User: Which surface of the bacterial ribosome hibernation promoting factor does this 64-residue minibinder cover?

Target: MQIEISGQNIEVTQALRAYVTEKTDRLVRHFDNLISAHFVLRLEKLEHFAEGTVSVGGRTNPLHADAVAEDMYAAIDALIDKLDRQVRRHKDKVTDHRASRPEKAD

Starting binder: QNYNFRSARARAVAERFFEIMAEEMKAGELTPEEFLRGARQAFNPVQFEYLKDRLAEWQRENGQ

Modelled complex:
Amino acid sequence: MQIEISGQNIEVTQALRAYVTEKTDRLVRHFDNLISAHFVLRLEKLEHFAEGTVSVGGRTNPLHADAVAEDMYAAIDALIDKLDRQVRRHKDKVTDHRASRPEKAD
Amino acid sequence: QNYNFRSARARAVAERFFEIMAEEMKAGELTPEEFLRGARQAFNPVQFEYLKDRLAEWQRENGQ
């Protein structure tokens, strides 16, 4: 999967890049049809924002989420959690069309 | 040695971050200087102090 990261008001260091890459591996472990991801990391005052857009094979619209936290790594963690839930829901939808709909809270 | 983390999540994030970055440094894909530069920008002061101490401990164990 290709990963692109950009920063707004924050330098995207090698440490940040490595962290995003490591956390994104979690998504790939659940669903290997992920094509690419674009992350935007933004610092505004004391708030750290992380936004992500993930392209998935066989899907027209990409997955998208954002999160905010008091540190950038917590924001990335929260973003990945949201994307992971979307990936899991997408995977379940593909396999679950033959069964009753499960609860969708998460 | 005792750190006043603002929350259990703040501590867990810093601990997990170090585990990930230690693998990168061991592989030669990240330098300690790059690690500290990024950590200072992206973490609050308590988390950063913890990470500095963890790095020093790691360097003693790997720099013997």

Expert: The site spans two neighbouring stretches of the target, Asn9 to Tyr19 and Glu70 to Asp77, each running from a loop into a helix, along with the strand residues Leu43 and His48. All structures and binding outcomes here are predictions, with no affinity measurements behind them. The starting binder, which cannot be placed reliably on the target, is the first template, and any mutant that outranks the template replaces it.

User: What does M21G do in the binder's first helix?

Expert: The modelled interaction gets much stronger, and this mutant becomes the template. The binder now takes a defined pose, although Gly21 makes no lasting contact with the target. The methionine may have obstructed that arrangement, but contacts alone don't explain the gain.

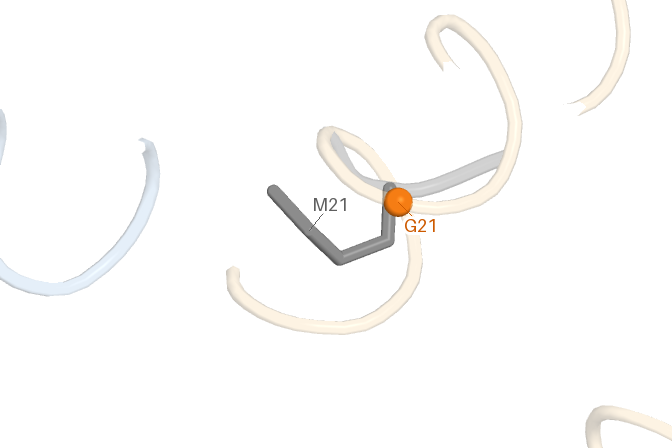
M21G, with the old binder laid onto the new pose, has its old side chain in gray and the new residue in orange; target residues, blue in close-ups, are too distant to appear. The close-ups each come from a single predicted structure, whose polar contacts are dashed; the description keeps to bonds found in a majority of the models.

User: And V13A, in the same helix?

Expert: It is expected to help, and is carried forward. Val13 lies against the target's Tyr19 and Tyr73, whereas alanine keeps only Tyr73. Meanwhile the binder's Arg16 reaches Tyr19, and the target's Asp71 gains a contact from Phe43 and a hydrogen bond from Gln47. A smaller side chain probably lets the surrounding binder surface settle closer.

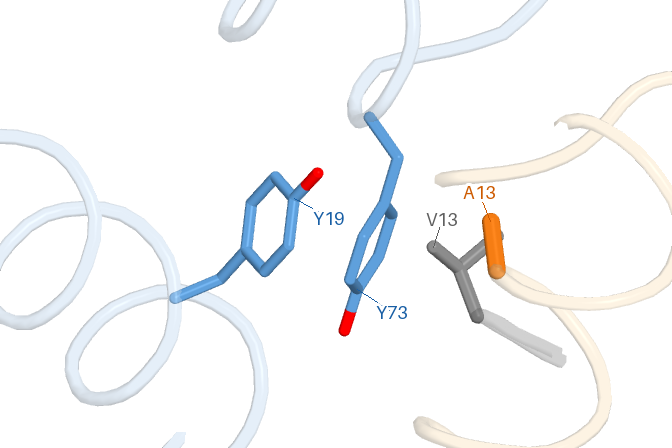
V13A is shown with the target's Tyr19 and Tyr73.

User: How does G38H fare in the second helix?

Expert: This mutant is predicted to bind far more weakly. Gly38 only grazes the target's Thr13. Histidine rests against Thr13 and Glu11 and hydrogen-bonds to the latter, but the binder's Arg16, Phe17 and Phe43 lose their respective contacts with Tyr19, Tyr73 and Asp71. The added bulk seems to prop the rest of the interface apart.

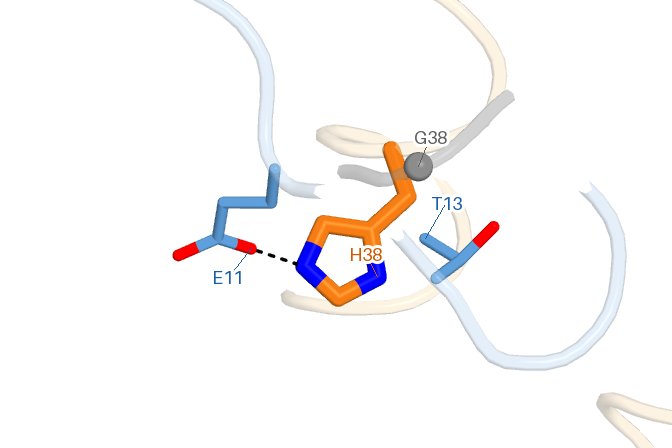
G38H appears beside the target's Glu11 and Thr13.

User: What about A42R, a turn further along?

Expert: It is predicted to diminish binding sharply. In the template, Ala42 forms a backbone-to-backbone hydrogen bond with the target's Met72; with arginine, the binder has no dependable placement. Such a bond brings the chains close together, likely leaving too little room for a long side chain.

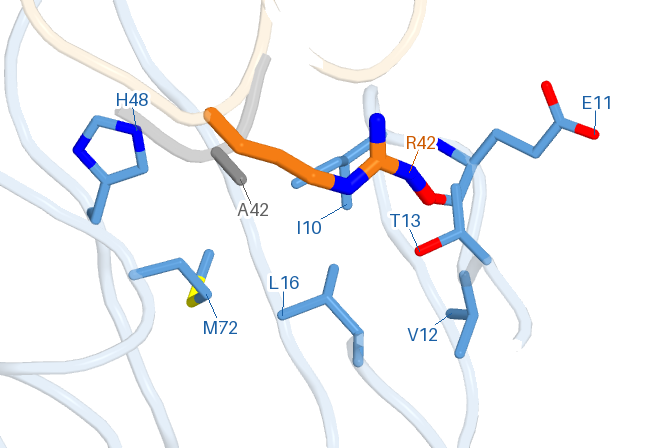
A42R is drawn among target residues including Ile10, Leu16, His48 and Met72.

User: What happens with Q47F, in the third helix?

Expert: The modelled interaction gets much weaker. Gln47 touches and hydrogen-bonds to the target's Asp71, while phenylalanine, whose ring has no donor for a carboxylate, finds no stable partner. The binder's Ala42 picks up Tyr73, but its Arg6 loses a salt bridge to Glu70, its Arg16 leaves Tyr19, and its Phe43 leaves Asp71.

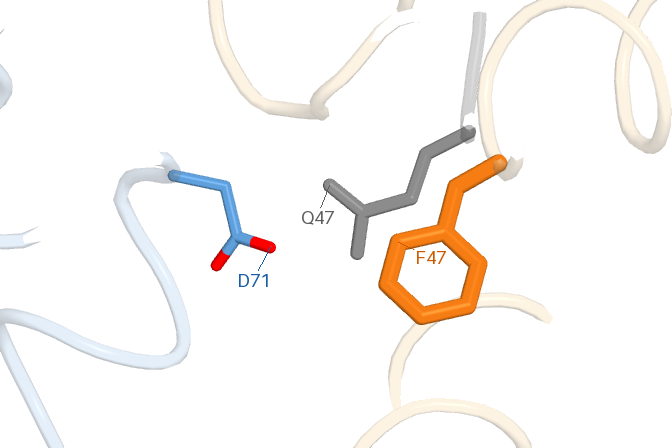
Q47F is shown with the target's Asp71.

User: And R6K, in the loop before the first helix?

Expert: It is predicted to boost binding, so Lys6 joins the template. Both residues form a salt bridge with the target's Glu70, but lysine also nestles against it. That closer fit may outweigh the loss of contact between the binder's Phe43 and the target's Asp71.

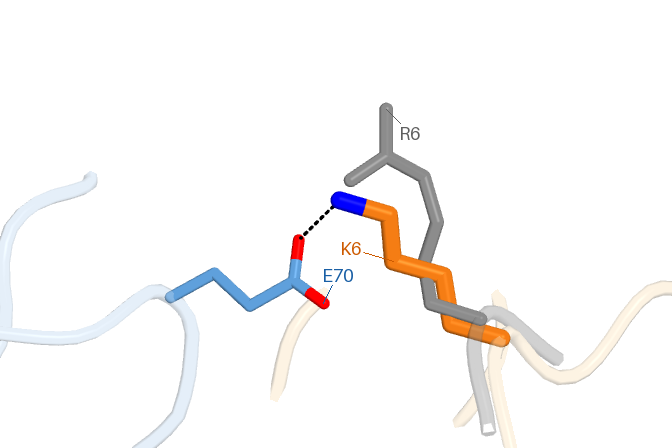
R6K appears next to the target's Glu70.

User: What does R16P do?

Expert: It is expected to hurt badly. Arg16 lies against the target's Tyr19 and forms a salt bridge with its Glu22, and with proline no reliable pose emerges. Proline cannot pair charges and lacks the backbone amide hydrogen a helix uses, so it may also distort the first helix.

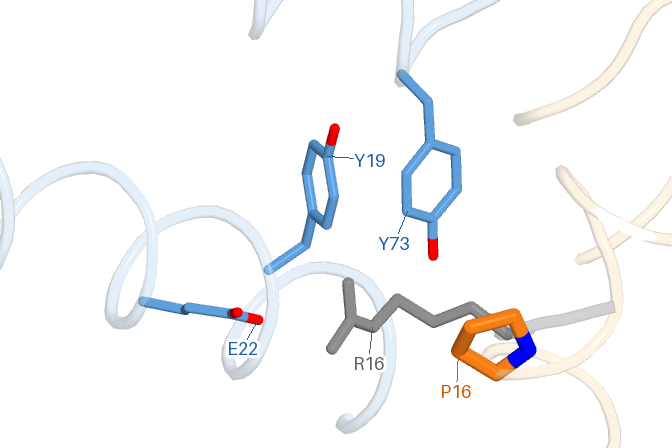
R16P is drawn with the target's Tyr19, Glu22 and Tyr73.

User: How about A42K?

Expert: Predicted binding is far weaker. The binder again loses its defined placement, which includes the backbone bond from Ala42 to the target's Met72. Lysine, like arginine, is long and charged, and probably cannot fit where alanine does.

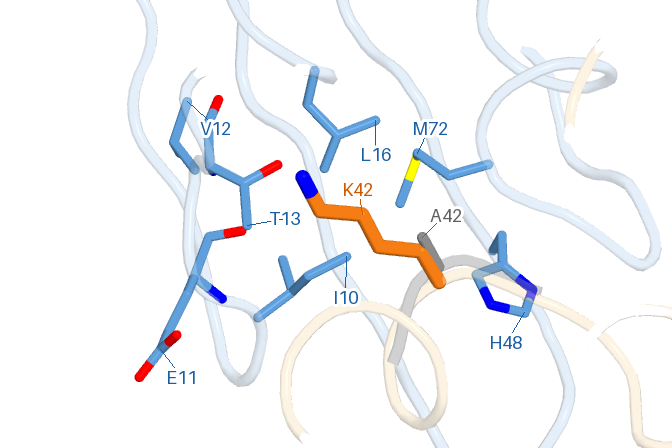
A42K is laid onto the earlier design's pose, near target residues including Ile10, Leu16, His48 and Met72.

User: What comes of R16L+F17Y+F43M?

Expert: This mutant is predicted to bind more tightly, and all three mutations enter the template. Leu16 keeps the contact with the target's Tyr19 but gives up the Glu22 salt bridge. Tyr17 still meets the target's Ala15 but no longer its Tyr73. Met43, in the loop after the second helix, covers Tyr73 as phenylalanine does, and the binder's Ala42 gains the target's Leu16. The nonpolar surfaces may fit together better, though no single mutation can be credited.

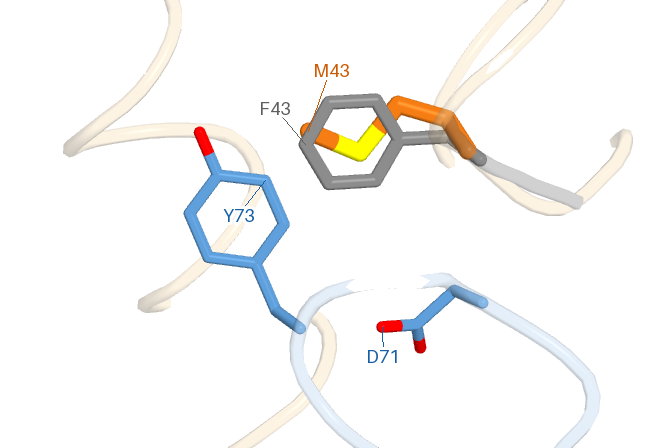
F43M is shown with the target's Asp71 and Tyr73.

User: And A13P+Y17F+N62Y?

Expert: Together they are expected to hurt greatly. Pro13 still touches the target's Tyr73, Phe17 adds Tyr73 to its Ala15 contact, and position 62 in the third helix stays off the target either way. The binder's Lys6 loses its salt bridge to Glu70. Proline straining the first helix is a plausible cause, but this mutant doesn't isolate it.

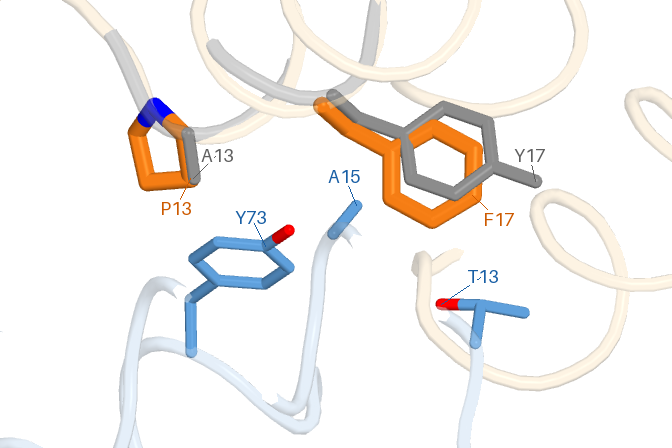
A13P and Y17F appear with the target's Thr13, Ala15 and Tyr73.

User: How does Q47H compare with the template?

Expert: It is predicted to bind much more weakly. Histidine loses glutamine's hydrogen bond and contact with the target's Asp71, and the binder's Ala42 trades Leu16 for Tyr73. Histidine can donate hydrogen bonds, so glutamine's reach and flexibility probably matter as well as its polarity.

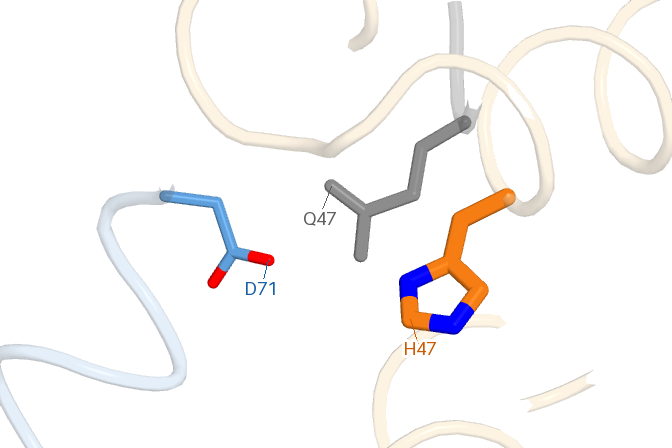
Q47H is drawn with the target's Asp71.

User: What about R9A, early in the first helix?

Expert: Predicted binding is essentially unchanged, and the template keeps Arg9. Alanine drops the salt bridge to the target's Asp77 and puts nothing in its place. That pair may contribute little, as is common when water competes for both charges.

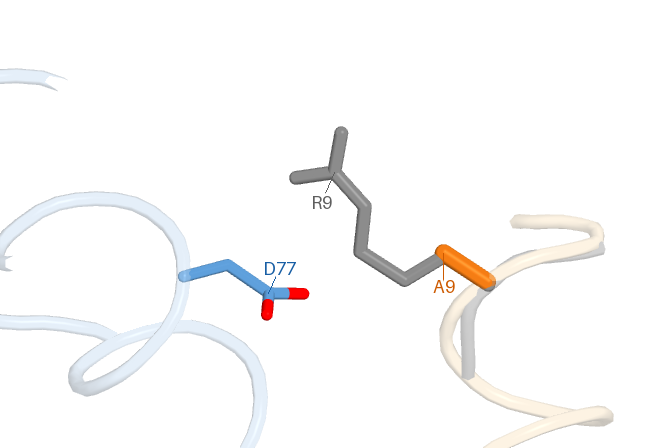
R9A is shown with the target's Asp77.

User: What does K6R do in this template?

Expert: The modelled interaction gets weaker. Arginine keeps the salt bridge with the target's Glu70 but not lysine's snug contact, and the binder's Ile20 parts from the target's Gln14. This agrees with R6K and suggests that shape matters here even when charge is equal.

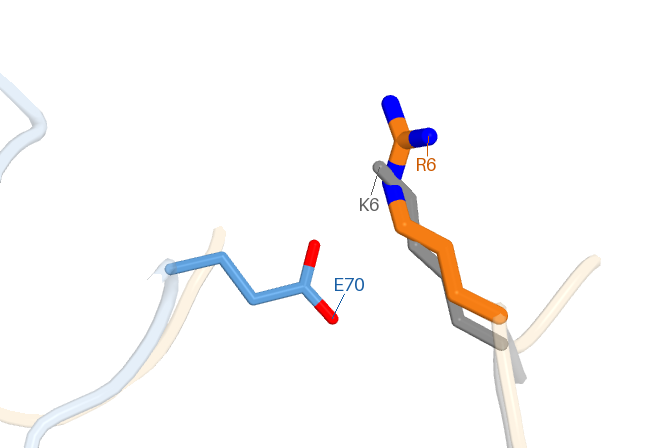
K6R appears beside the target's Glu70.

User: And E24K, late in the first helix?

Expert: It is predicted to diminish binding greatly. Either side chain touches the target's Gln14, but the binder's Ile20 loses Gln14 and Ala15, while its Gln41 leaves Leu43 and leans against Glu11. Reversing the charge may nudge the helices out of place, although the contact at position 24 doesn't show why.

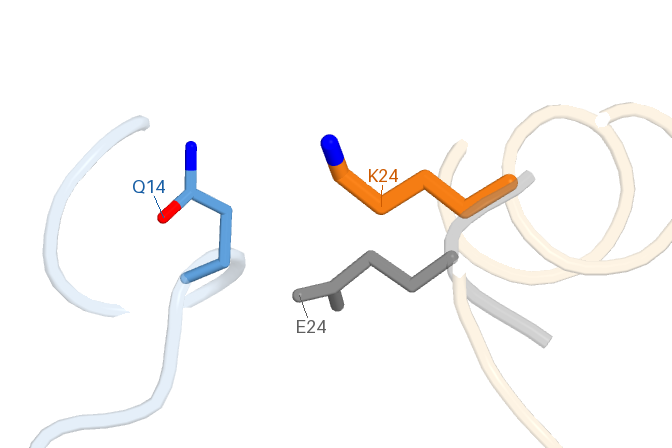
E24K is drawn with the target's Gln14.

User: What happens with I20F+E24H+M43Q?

Expert: The modelled interaction becomes far weaker, and the pose shifts. Binder position 20 moves from the target's Gln14 and Ala15 to Ala18, Tyr19 and Glu22. His24 leaves Gln14 to hydrogen-bond with Glu22, while Gln43 stays on Tyr73. The binder's Tyr17 and Ala42 gain Tyr73 and its Leu30 gains Ala15, but its Ala13, Leu16 and Gln41 lose Tyr73, Tyr19 and Leu43 respectively. The new contacts apparently don't make up for the old fit.

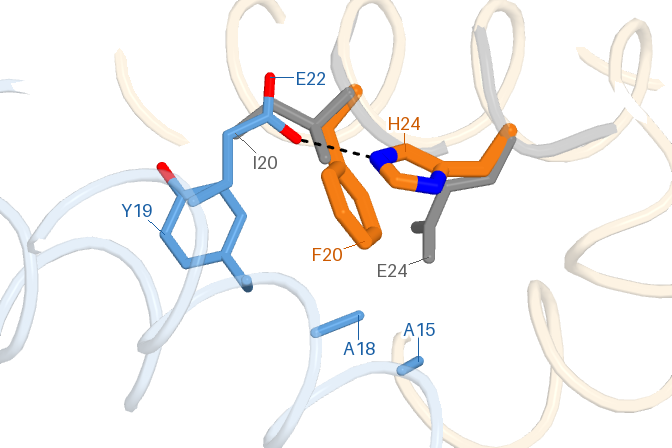
I20F and E24H are shown with the target's Ala15, Ala18, Tyr19 and Glu22, the old binder laid onto the new pose.

User: How does E24R+A42E+Q47E fare?

Expert: It is expected to hurt severely, and the binder can't be placed with confidence. In the template, these positions meet the target's Gln14, its Leu16 and Met72, and its Asp71, respectively. Glu42 may be too large and Glu47 may repel Asp71, but the three effects can't be separated.

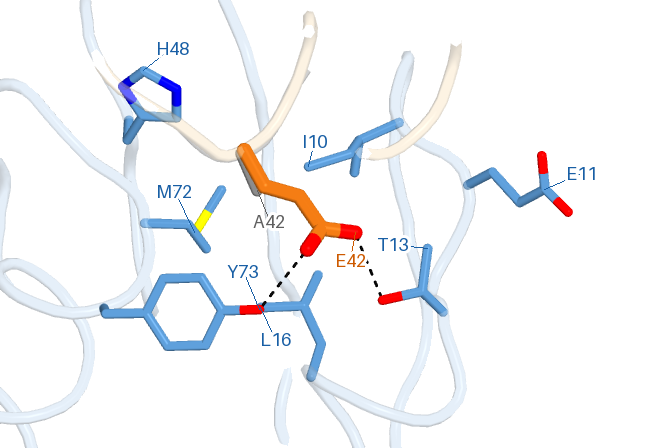
A42E appears among target residues including Leu16, His48, Met72 and Tyr73.

User: And K6A+E24N+M43F?

Expert: This mutant is predicted to bind far more weakly. Ala6 loses the salt bridge and only brushes the target's Glu70, and Asn24 scarcely reaches its Gln14. Phe43 meets Asp71 as well as Tyr73, but the binder's Leu16 leaves Tyr19, and its Ile20 leaves Gln14 and Ala15. Shorter side chains near both ends of the first helix may loosen its hold.

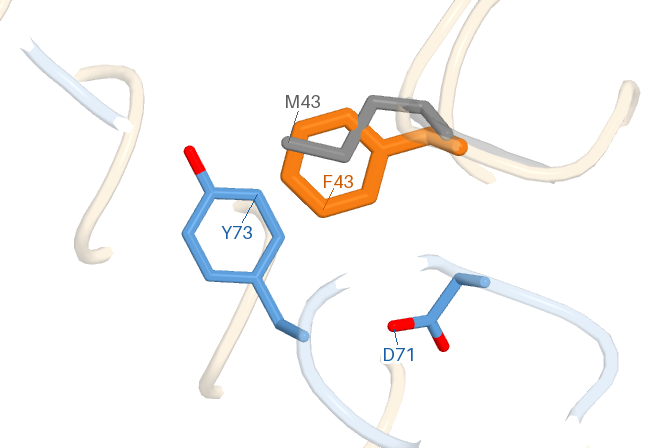
M43F is drawn with the target's Asp71 and Tyr73.

User: Which design ranks best overall?

Expert: It is the template carrying R6K+V13A+R16L+F17Y+M21G+F43M, which has a confidently modelled interface and is predicted to bind far more tightly than the start.

Its sequence: QNYNFKSARARAAAELYFEIGAEEMKAGELTPEEFLRGARQAMNPVQFEYLKDRLAEWQRENGQ

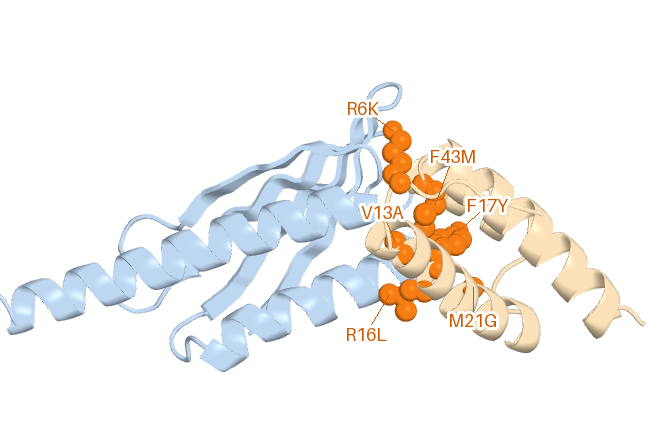
The whole final complex has the target in pale blue and the binder in pale orange, with side chains that differ from the start as orange spheres.

User: So what does this target want from a binder?

Expert: The predictions favor small residues at binder positions 13, 21, 38 and 42: alanine against the target's Tyr73, glycines at 21 and 38, and alanine where the backbone bonds to the target's Met72. Around them, the binder's Leu16, Tyr17, Ile20 and Met43 offer largely nonpolar surface to the target's Tyr19, Ala15, Gln14 and Tyr73, though those choices are only compared in combination.

Among polar residues, they favor Gln47 to hydrogen-bond with the target's Asp71, Lys6 to pair with its Glu70, and Glu24 beside its Gln14. The binder's Arg37 and Gln41 also engage the target's Glu11 but are never varied, while Arg9 appears dispensable. The predictions disfavor bulk at 38 or 42, rings at 47, a positive charge at 24 and proline within the first helix, and they warn against gaining a local contact at the cost of the wider fit.